Mutating a minibinder against peptidyl-prolyl cis-trans isomerase

Target, peptidyl-prolyl cis-trans isomerase: MEGDTVAYENPEDTLVLETTKGKVVIKLRPDLAPGHVARYKELAREKFYDGVVFHRVIDGFMAQTGDPTGTGSGGSDKPDLKAEFSAEPHKRGTVSAARTGNPNSANSQFFICFERAPWLDKQYSVWGEVIEGMDVIDQIKKGEPVRDPDSITTMRVAADL

Starting binder: MLITVNNVDDAREALRKAEAGEYSFESVPNAVKLRRPGGYETIAIDDREQLIRVLREYIAANQ

Predicted complex (target, then binder):
Amino acid sequence: MEGDTVAYENPEDTLVLETTKGKVVIKLRPDLAPGHVARYKELAREKFYDGVVFHRVIDGFMAQTGDPTGTGSGGSDKPDLKAEFSAEPHKRGTVSAARTGNPNSANSQFFICFERAPWLDKQYSVWGEVIEGMDVIDQIKKGEPVRDPDSITTMRVAADL
Amino acid sequence: MLITVNNVDDAREALRKAEAGEYSFESVPNAVKLRRPGGYETIAIDDREQLIRVLREYIAANQ
Repeated sequence: MEGDTVAYENPEDTLVLETTKGKVVIKLRPDLAPGHVARYKELAREKFYDGVVFHRVIDGFMAQTGDPTGTGSGGSDKPDLKAEFSAEPHKRGTVSAARTGNPNSANSQFFICFERAPWLDKQYSVWGEVIEGMDVIDQIKKGEPVRDPDSITTMRVAADL
Repeated sequence: MLITVNNVDDAREALRKAEAGEYSFESVPNAVKLRRPGGYETIAIDDREQLIRVLREYIAANQ
């Protein structure tokens, strides 16, 4: 298959998402958020995200996913992550960890920014960036709540493919 | 949520909704986008009490 010959620069630091709108590729940033990167890779290897909806998608802001219940209040059975805030700006395509009002409450949920969001800088743990498929993310159905939501079909570490 | 406030009337409506409990804060990130001289100021909002405070300050400043 031609896709098997695509060489990602760092396949251990690359996530490949197949979504109901197409393929999205995320570069992981363990330099910024090593604990978060480890968690998201662990969950991807467990196939945790298969079928998980984009439950909260706000036009001009971000698309949020990673809750297997689809409600916004759920996550994995793993412990919450400590904050890993950095100076990395939240830009279009930035992938960052969703949380509650508690900065140390990220778990499995994450969001992808549609646009530059400086009000999030240093308050959310940036752990990745979209390197392919931002046009796919643009097509994800919007809403809060989302009617008939799009979903992650599969999420895999590129090294495992 | 992202709440856009272009004027005092928008702020009063958002405040009424916040006081009535019509916004959920179970999920973050959320923000309010406030029209000011020279453009918008966007503020990350973590809870209802913060949103109420921000909106009241905006209304007081723009009467």

All structures and binding outcomes here are predictions, with no laboratory measurement behind them.

Round 1. The binder's Pro29, in a loop, nestles among the target's Phe61, Met62, Phe111, Leu120 and Tyr124, and its backbone hydrogen-bonds to target Arg56. What does P29W do?

Result: Computed binding goes down sharply, and the starting design remains the incumbent. The variant has no reliable placement on the target, probably because tryptophan is too bulky for this pocket.

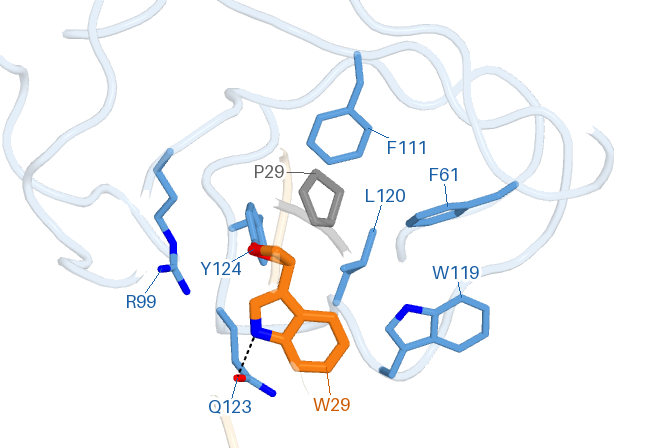
P29W near target Phe61, Phe111 and Tyr124, with the old side chain gray, the new one orange and target residues blue. Dashes in these pictures mark polar contacts in a single prediction; the text counts only contacts that most of the models share.

Round 2. Isoleucine is a smaller hydrophobic residue than tryptophan. How does P29I fare in the pocket that holds the binder's proline?

Result: Again computed binding goes far down, leaving the binding geometry uncertain. Hydrophobicity alone seems insufficient, and proline's ring shape or its restraint on the backbone may be what matters.

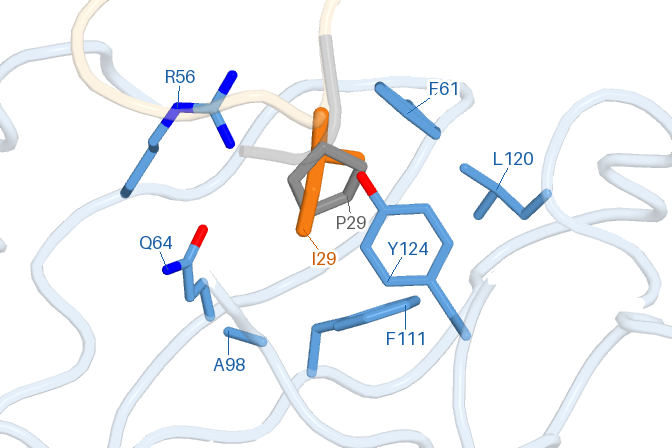
P29I with target Arg56, Phe61, Phe111 and Leu120.

Round 3. P29D puts an acid in the same binder position, near target Arg56. What follows?

Result: Computed binding drops steeply, and no dependable complex emerges. Losing the ring and burying a charge among nonpolar side chains probably outweigh any attraction to the arginine.

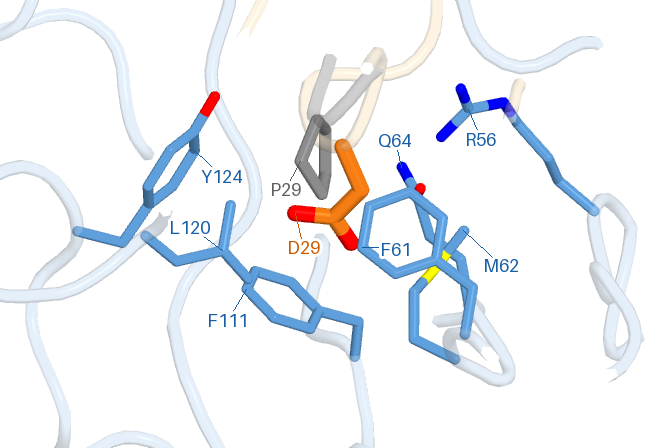
P29D laid onto the earlier design's pose, with target Arg56, Phe61 and Met62.

Round 4. Ile43, in the binder's third strand, only grazes target Trp119. What happens when I43V shortens it?

Result: Computed binding is about level, so the incumbent stays. Valine is just as marginal to the interface, suggesting that the missing methyl group contributes little.

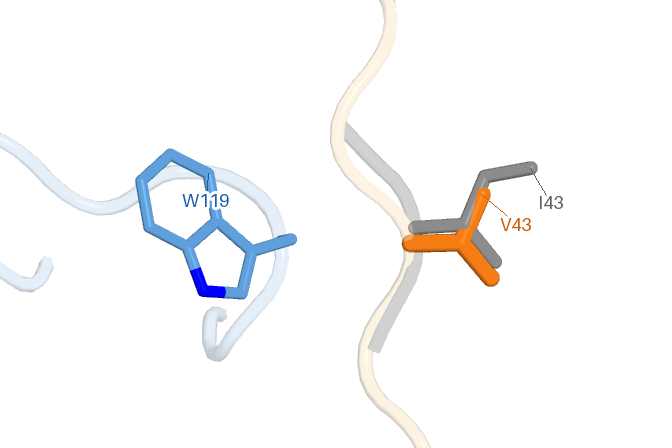
I43V beside target Trp119.

Round 5. The binder's neighboring Ala44 rests against target Trp119. What is the effect of enlarging it with A44I?

Result: Computed binding goes down, and alanine stays. Isoleucine reaches target Leu120 and Gln123 as well as Trp119, while binder Val28 loses target Tyr124 and gains a backbone hydrogen bond to target Gln64. The extra bulk may shift how the binder sits, at a cost the new contacts do not repay.

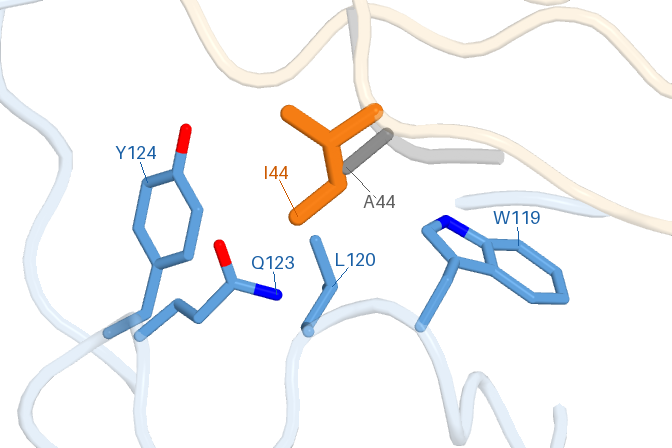
A44I with target Trp119, Leu120 and Gln123.

Round 6. Ala31, in the binder's second strand, touches target Phe61 and Trp119. How does A31R compare with the incumbent?

Result: It sends computed binding far down, with no trustworthy bound arrangement. Arginine can stack on aromatic rings, but this spot probably lacks room for a long, charged side chain.

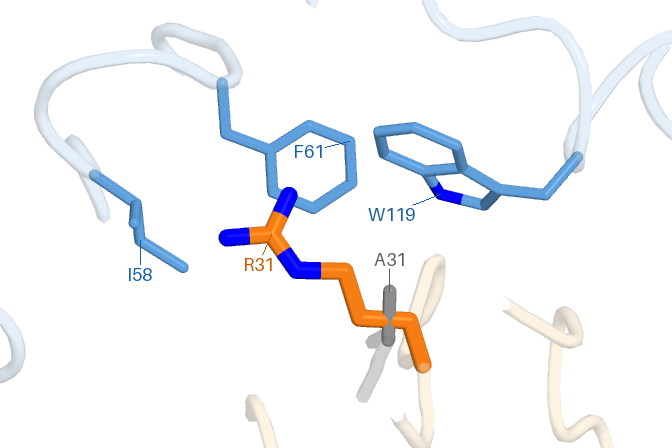
A31R with target Ile58, Phe61 and Trp119.

Round 7. I43F places an aromatic ring where binder Ile43 skims target Trp119. Does computed binding move?

Result: It hardly changes, and isoleucine is retained. Phenylalanine still only brushes Trp119, and binder Ser27 loses its hydrogen bond to the backbone of target Gly72. With smaller and larger replacements both neutral, position 43 looks peripheral.

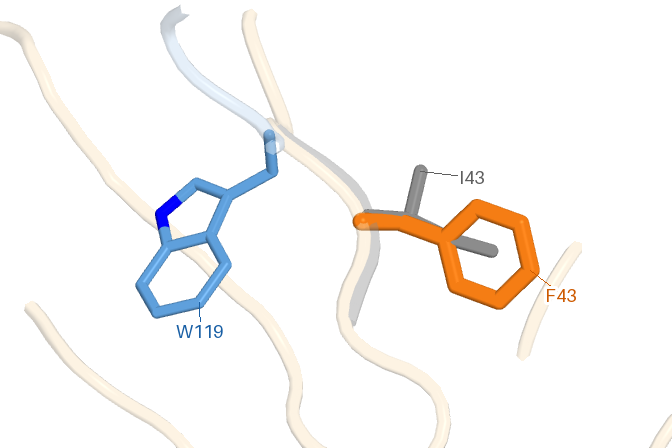
I43F beside target Trp119.

Round 8. The binder's loop residue Glu26 has no lasting contact with the target. What comes of E26N?

Result: Computed binding goes up, making this the new incumbent. Asn26 lies against target Ser73, binder Ser27 trades its hydrogen bond with target Gly72 for one with target Gln64, and binder Asp46 meets target Gly101. A shorter, uncharged side chain may let the loop settle better along this polar edge.

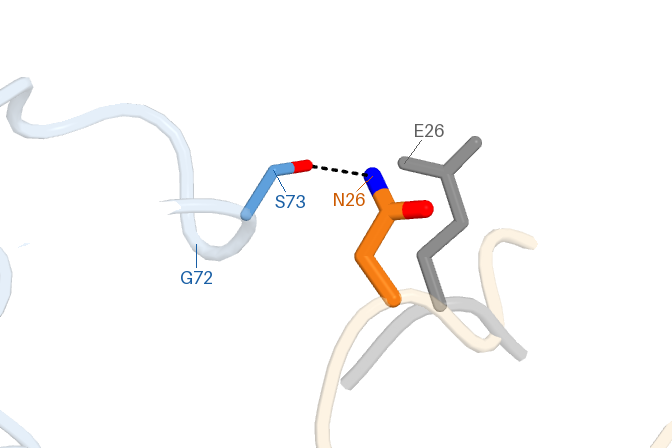
E26N with target Gly72 and Ser73.

Round 9. With E26N in place, binder Pro29 still fills the hydrophobic pocket and bonds through its backbone to target Arg56. What about P29Q, which is polar but neutral?

Result: Computed binding falls a long way, and the variant cannot be placed with confidence. Aromatic, aliphatic, acidic and amide replacements all fare alike, which points to a need for proline itself.

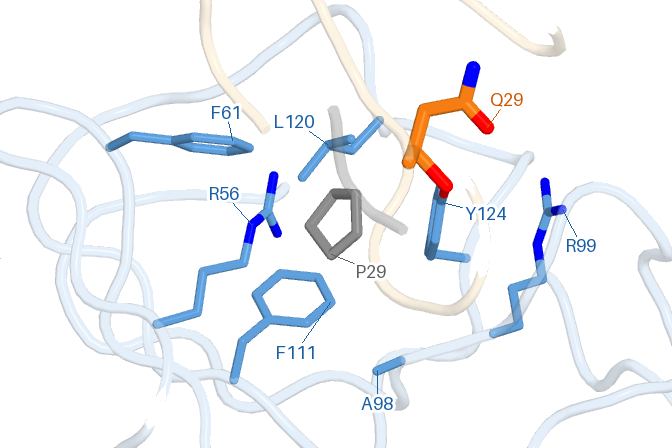
P29Q with target Arg56, Phe61, Phe111 and Tyr124.

Round 10. Leu2, in the binder's first strand, leans on target Phe61. How does L2Y turn out?

Result: Computed binding rises, and L2Y joins E26N in the incumbent. Tyrosine touches target Ile58 and Trp119 as well as Phe61, so its broad ring probably covers this hydrophobic patch more fully.

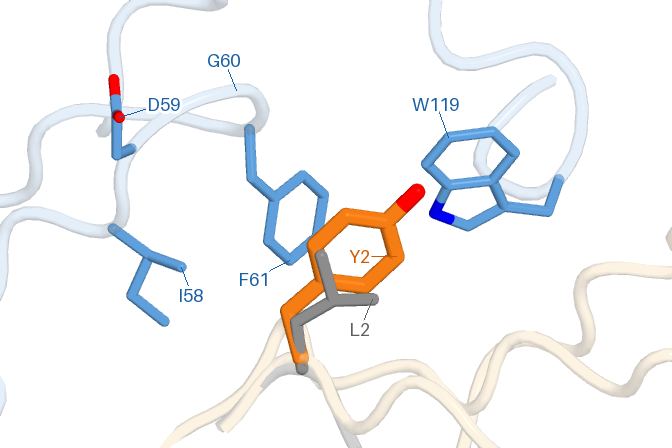
L2Y with target Ile58, Phe61 and Trp119.

Round 11. At the binder's N terminus, Met1 makes a backbone hydrogen bond to target Glu144. What does M1W bring?

Result: Computed binding goes down by a large margin, so methionine stays. Trp1 keeps the same hydrogen bond, and the contacts do not explain the loss.

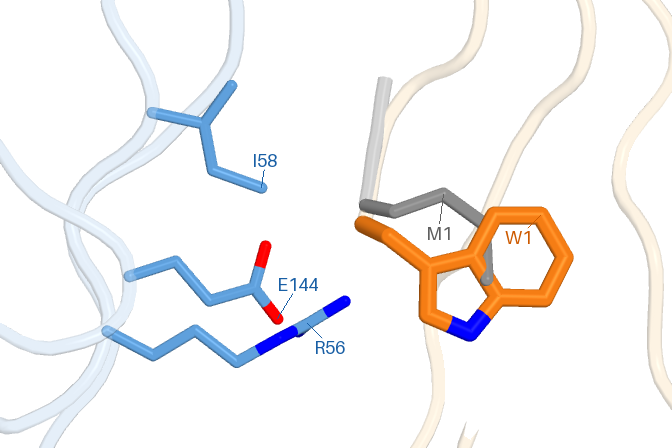
M1W with target Arg56, Ile58 and Glu144.

Round 12. Asn6 sits in a binder loop without a persistent target partner. Does adding a negative charge through N6D matter?

Result: Computed binding holds roughly steady, and the mutation is set aside. Aspartate also stays clear of the target, which likely explains the indifference.

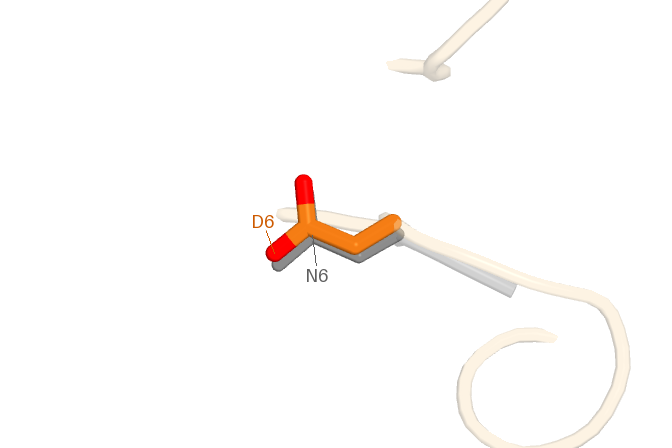
N6D, with no target residue close enough to draw.

Round 13. In the incumbent, the loop residue Asp46 forms a salt bridge with target Arg99 and touches target Gly101. What is the outcome of D46Q?

Result: Computed binding goes down, and aspartate is kept. Glutamine hydrogen-bonds to target Arg99, Gln123 and Tyr124 but gives up the salt bridge and the Gly101 contact. The short, charged side chain appears to be worth more here than those neutral bonds.

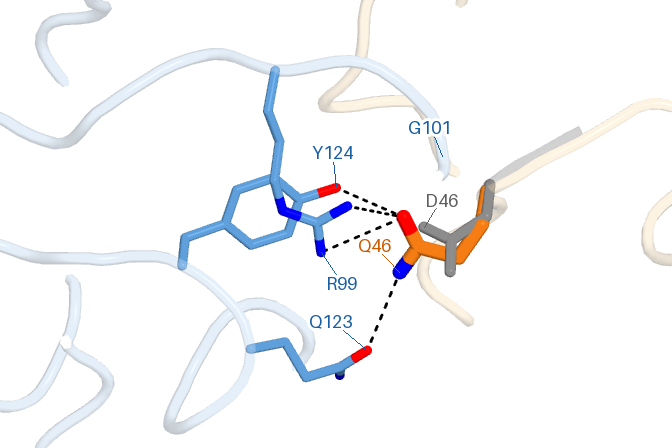
D46Q with target Arg99, Gly101, Gln123 and Tyr124.

Round 14. The binder's loop residue Val28 lies against target Arg99, Thr100 and Tyr124, and shares a backbone-to-backbone hydrogen bond with Arg99. What happens when V28G removes its side chain?

Result: Computed binding goes up, and the incumbent takes on V28G. Gly28 loses valine's packing but keeps the Arg99 bond and adds a backbone hydrogen bond to target Gln64. The backbone of binder Met1 gains one to target Arg56, while binder Tyr2 and Ala31 lose touch with target Trp119. Glycine's small size and conformational freedom may let the main chain align better with its polar partners.

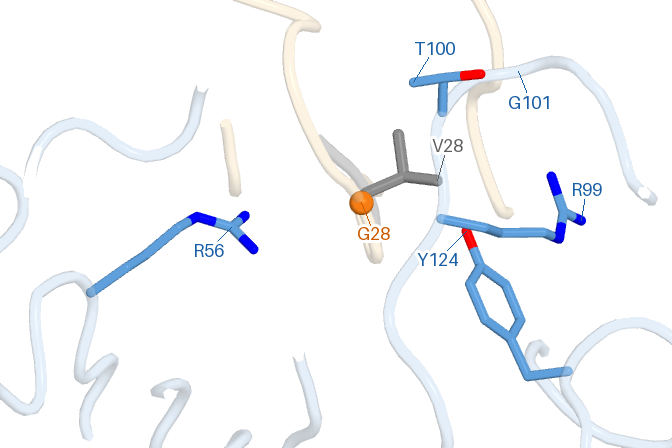
V28G with target Arg56, Arg99, Thr100 and Tyr124.

Round 15. Asp9, in the binder's first helix, makes no regular contact with the target. What does lengthening it with D9E do?

Result: Computed binding is essentially unchanged, and the incumbent stands. Glu9 keeps the charge and likewise finds no target partner. Binder Asn26 loses a hydrogen bond to target Ser73, apparently at little cost.

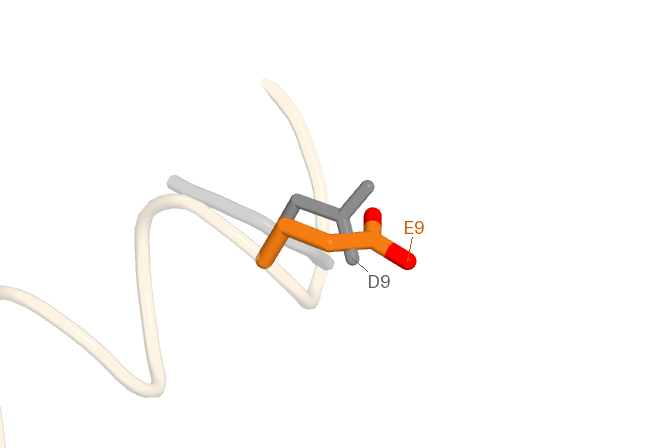
D9E, with no target residue near enough to show.

Round 16. Lys17, in the same binder helix, also lacks a stable target contact. How does K17R fare?

Result: There is no appreciable shift in computed binding, so lysine remains. Arginine does not engage the target either, and a like-charged swap away from the interface presumably alters little.

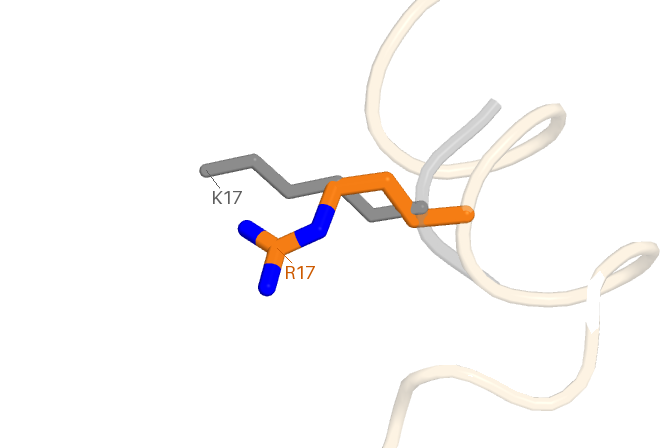
K17R, with no target residue within drawing range.

The best design overall carries L2Y, E26N and V28G. Its computed binding is far above that of the start, and its interface is predicted with confidence.

Final binder: MYITVNNVDDAREALRKAEAGEYSFNSGPNAVKLRRPGGYETIAIDDREQLIRVLREYIAANQ

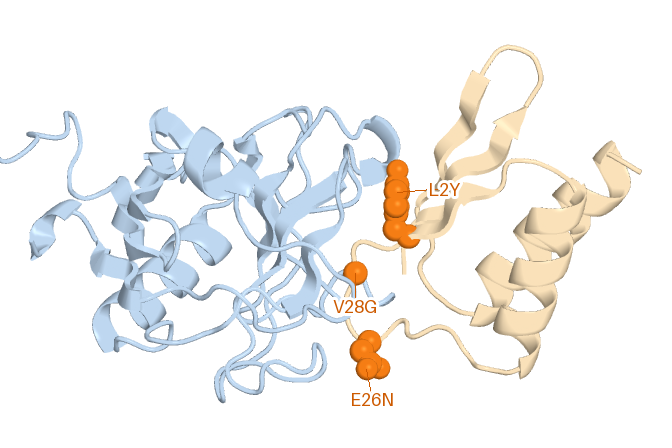
The whole final complex, with the target pale blue, the binder pale orange and side chains that differ from the start as orange spheres.

For this target, the predictions favor a binder loop that presents Pro29 to the pocket formed by target Phe61, Met62, Phe111, Leu120 and Tyr124. Around the proline, they favor small or neutral polar residues that make hydrogen bonds. Glycine is preferred to valine at binder position 28, where the backbone meets target Gln64 and Arg99, and asparagine to glutamate at position 26, beside target Ser73. In the final model, binder Ser27 also bonds to target Gln109, binder Asn30 bonds to target Arg56, and binder Thr42 rests on target Trp119, though no mutation tests these residues.

Beyond that loop, the predictions favor tyrosine at binder position 2 against target Ile58 and Phe61, a small alanine at 44 against target Trp119, and aspartate at 46 to pair with target Arg99. The substitutions tried at binder positions 6, 9, 17 and 43 make little difference. The binder changes they advise against are replacing Pro29, putting tryptophan at position 1, arginine at 31 or isoleucine at 44, and trading the salt bridge at 46 for neutral hydrogen bonds.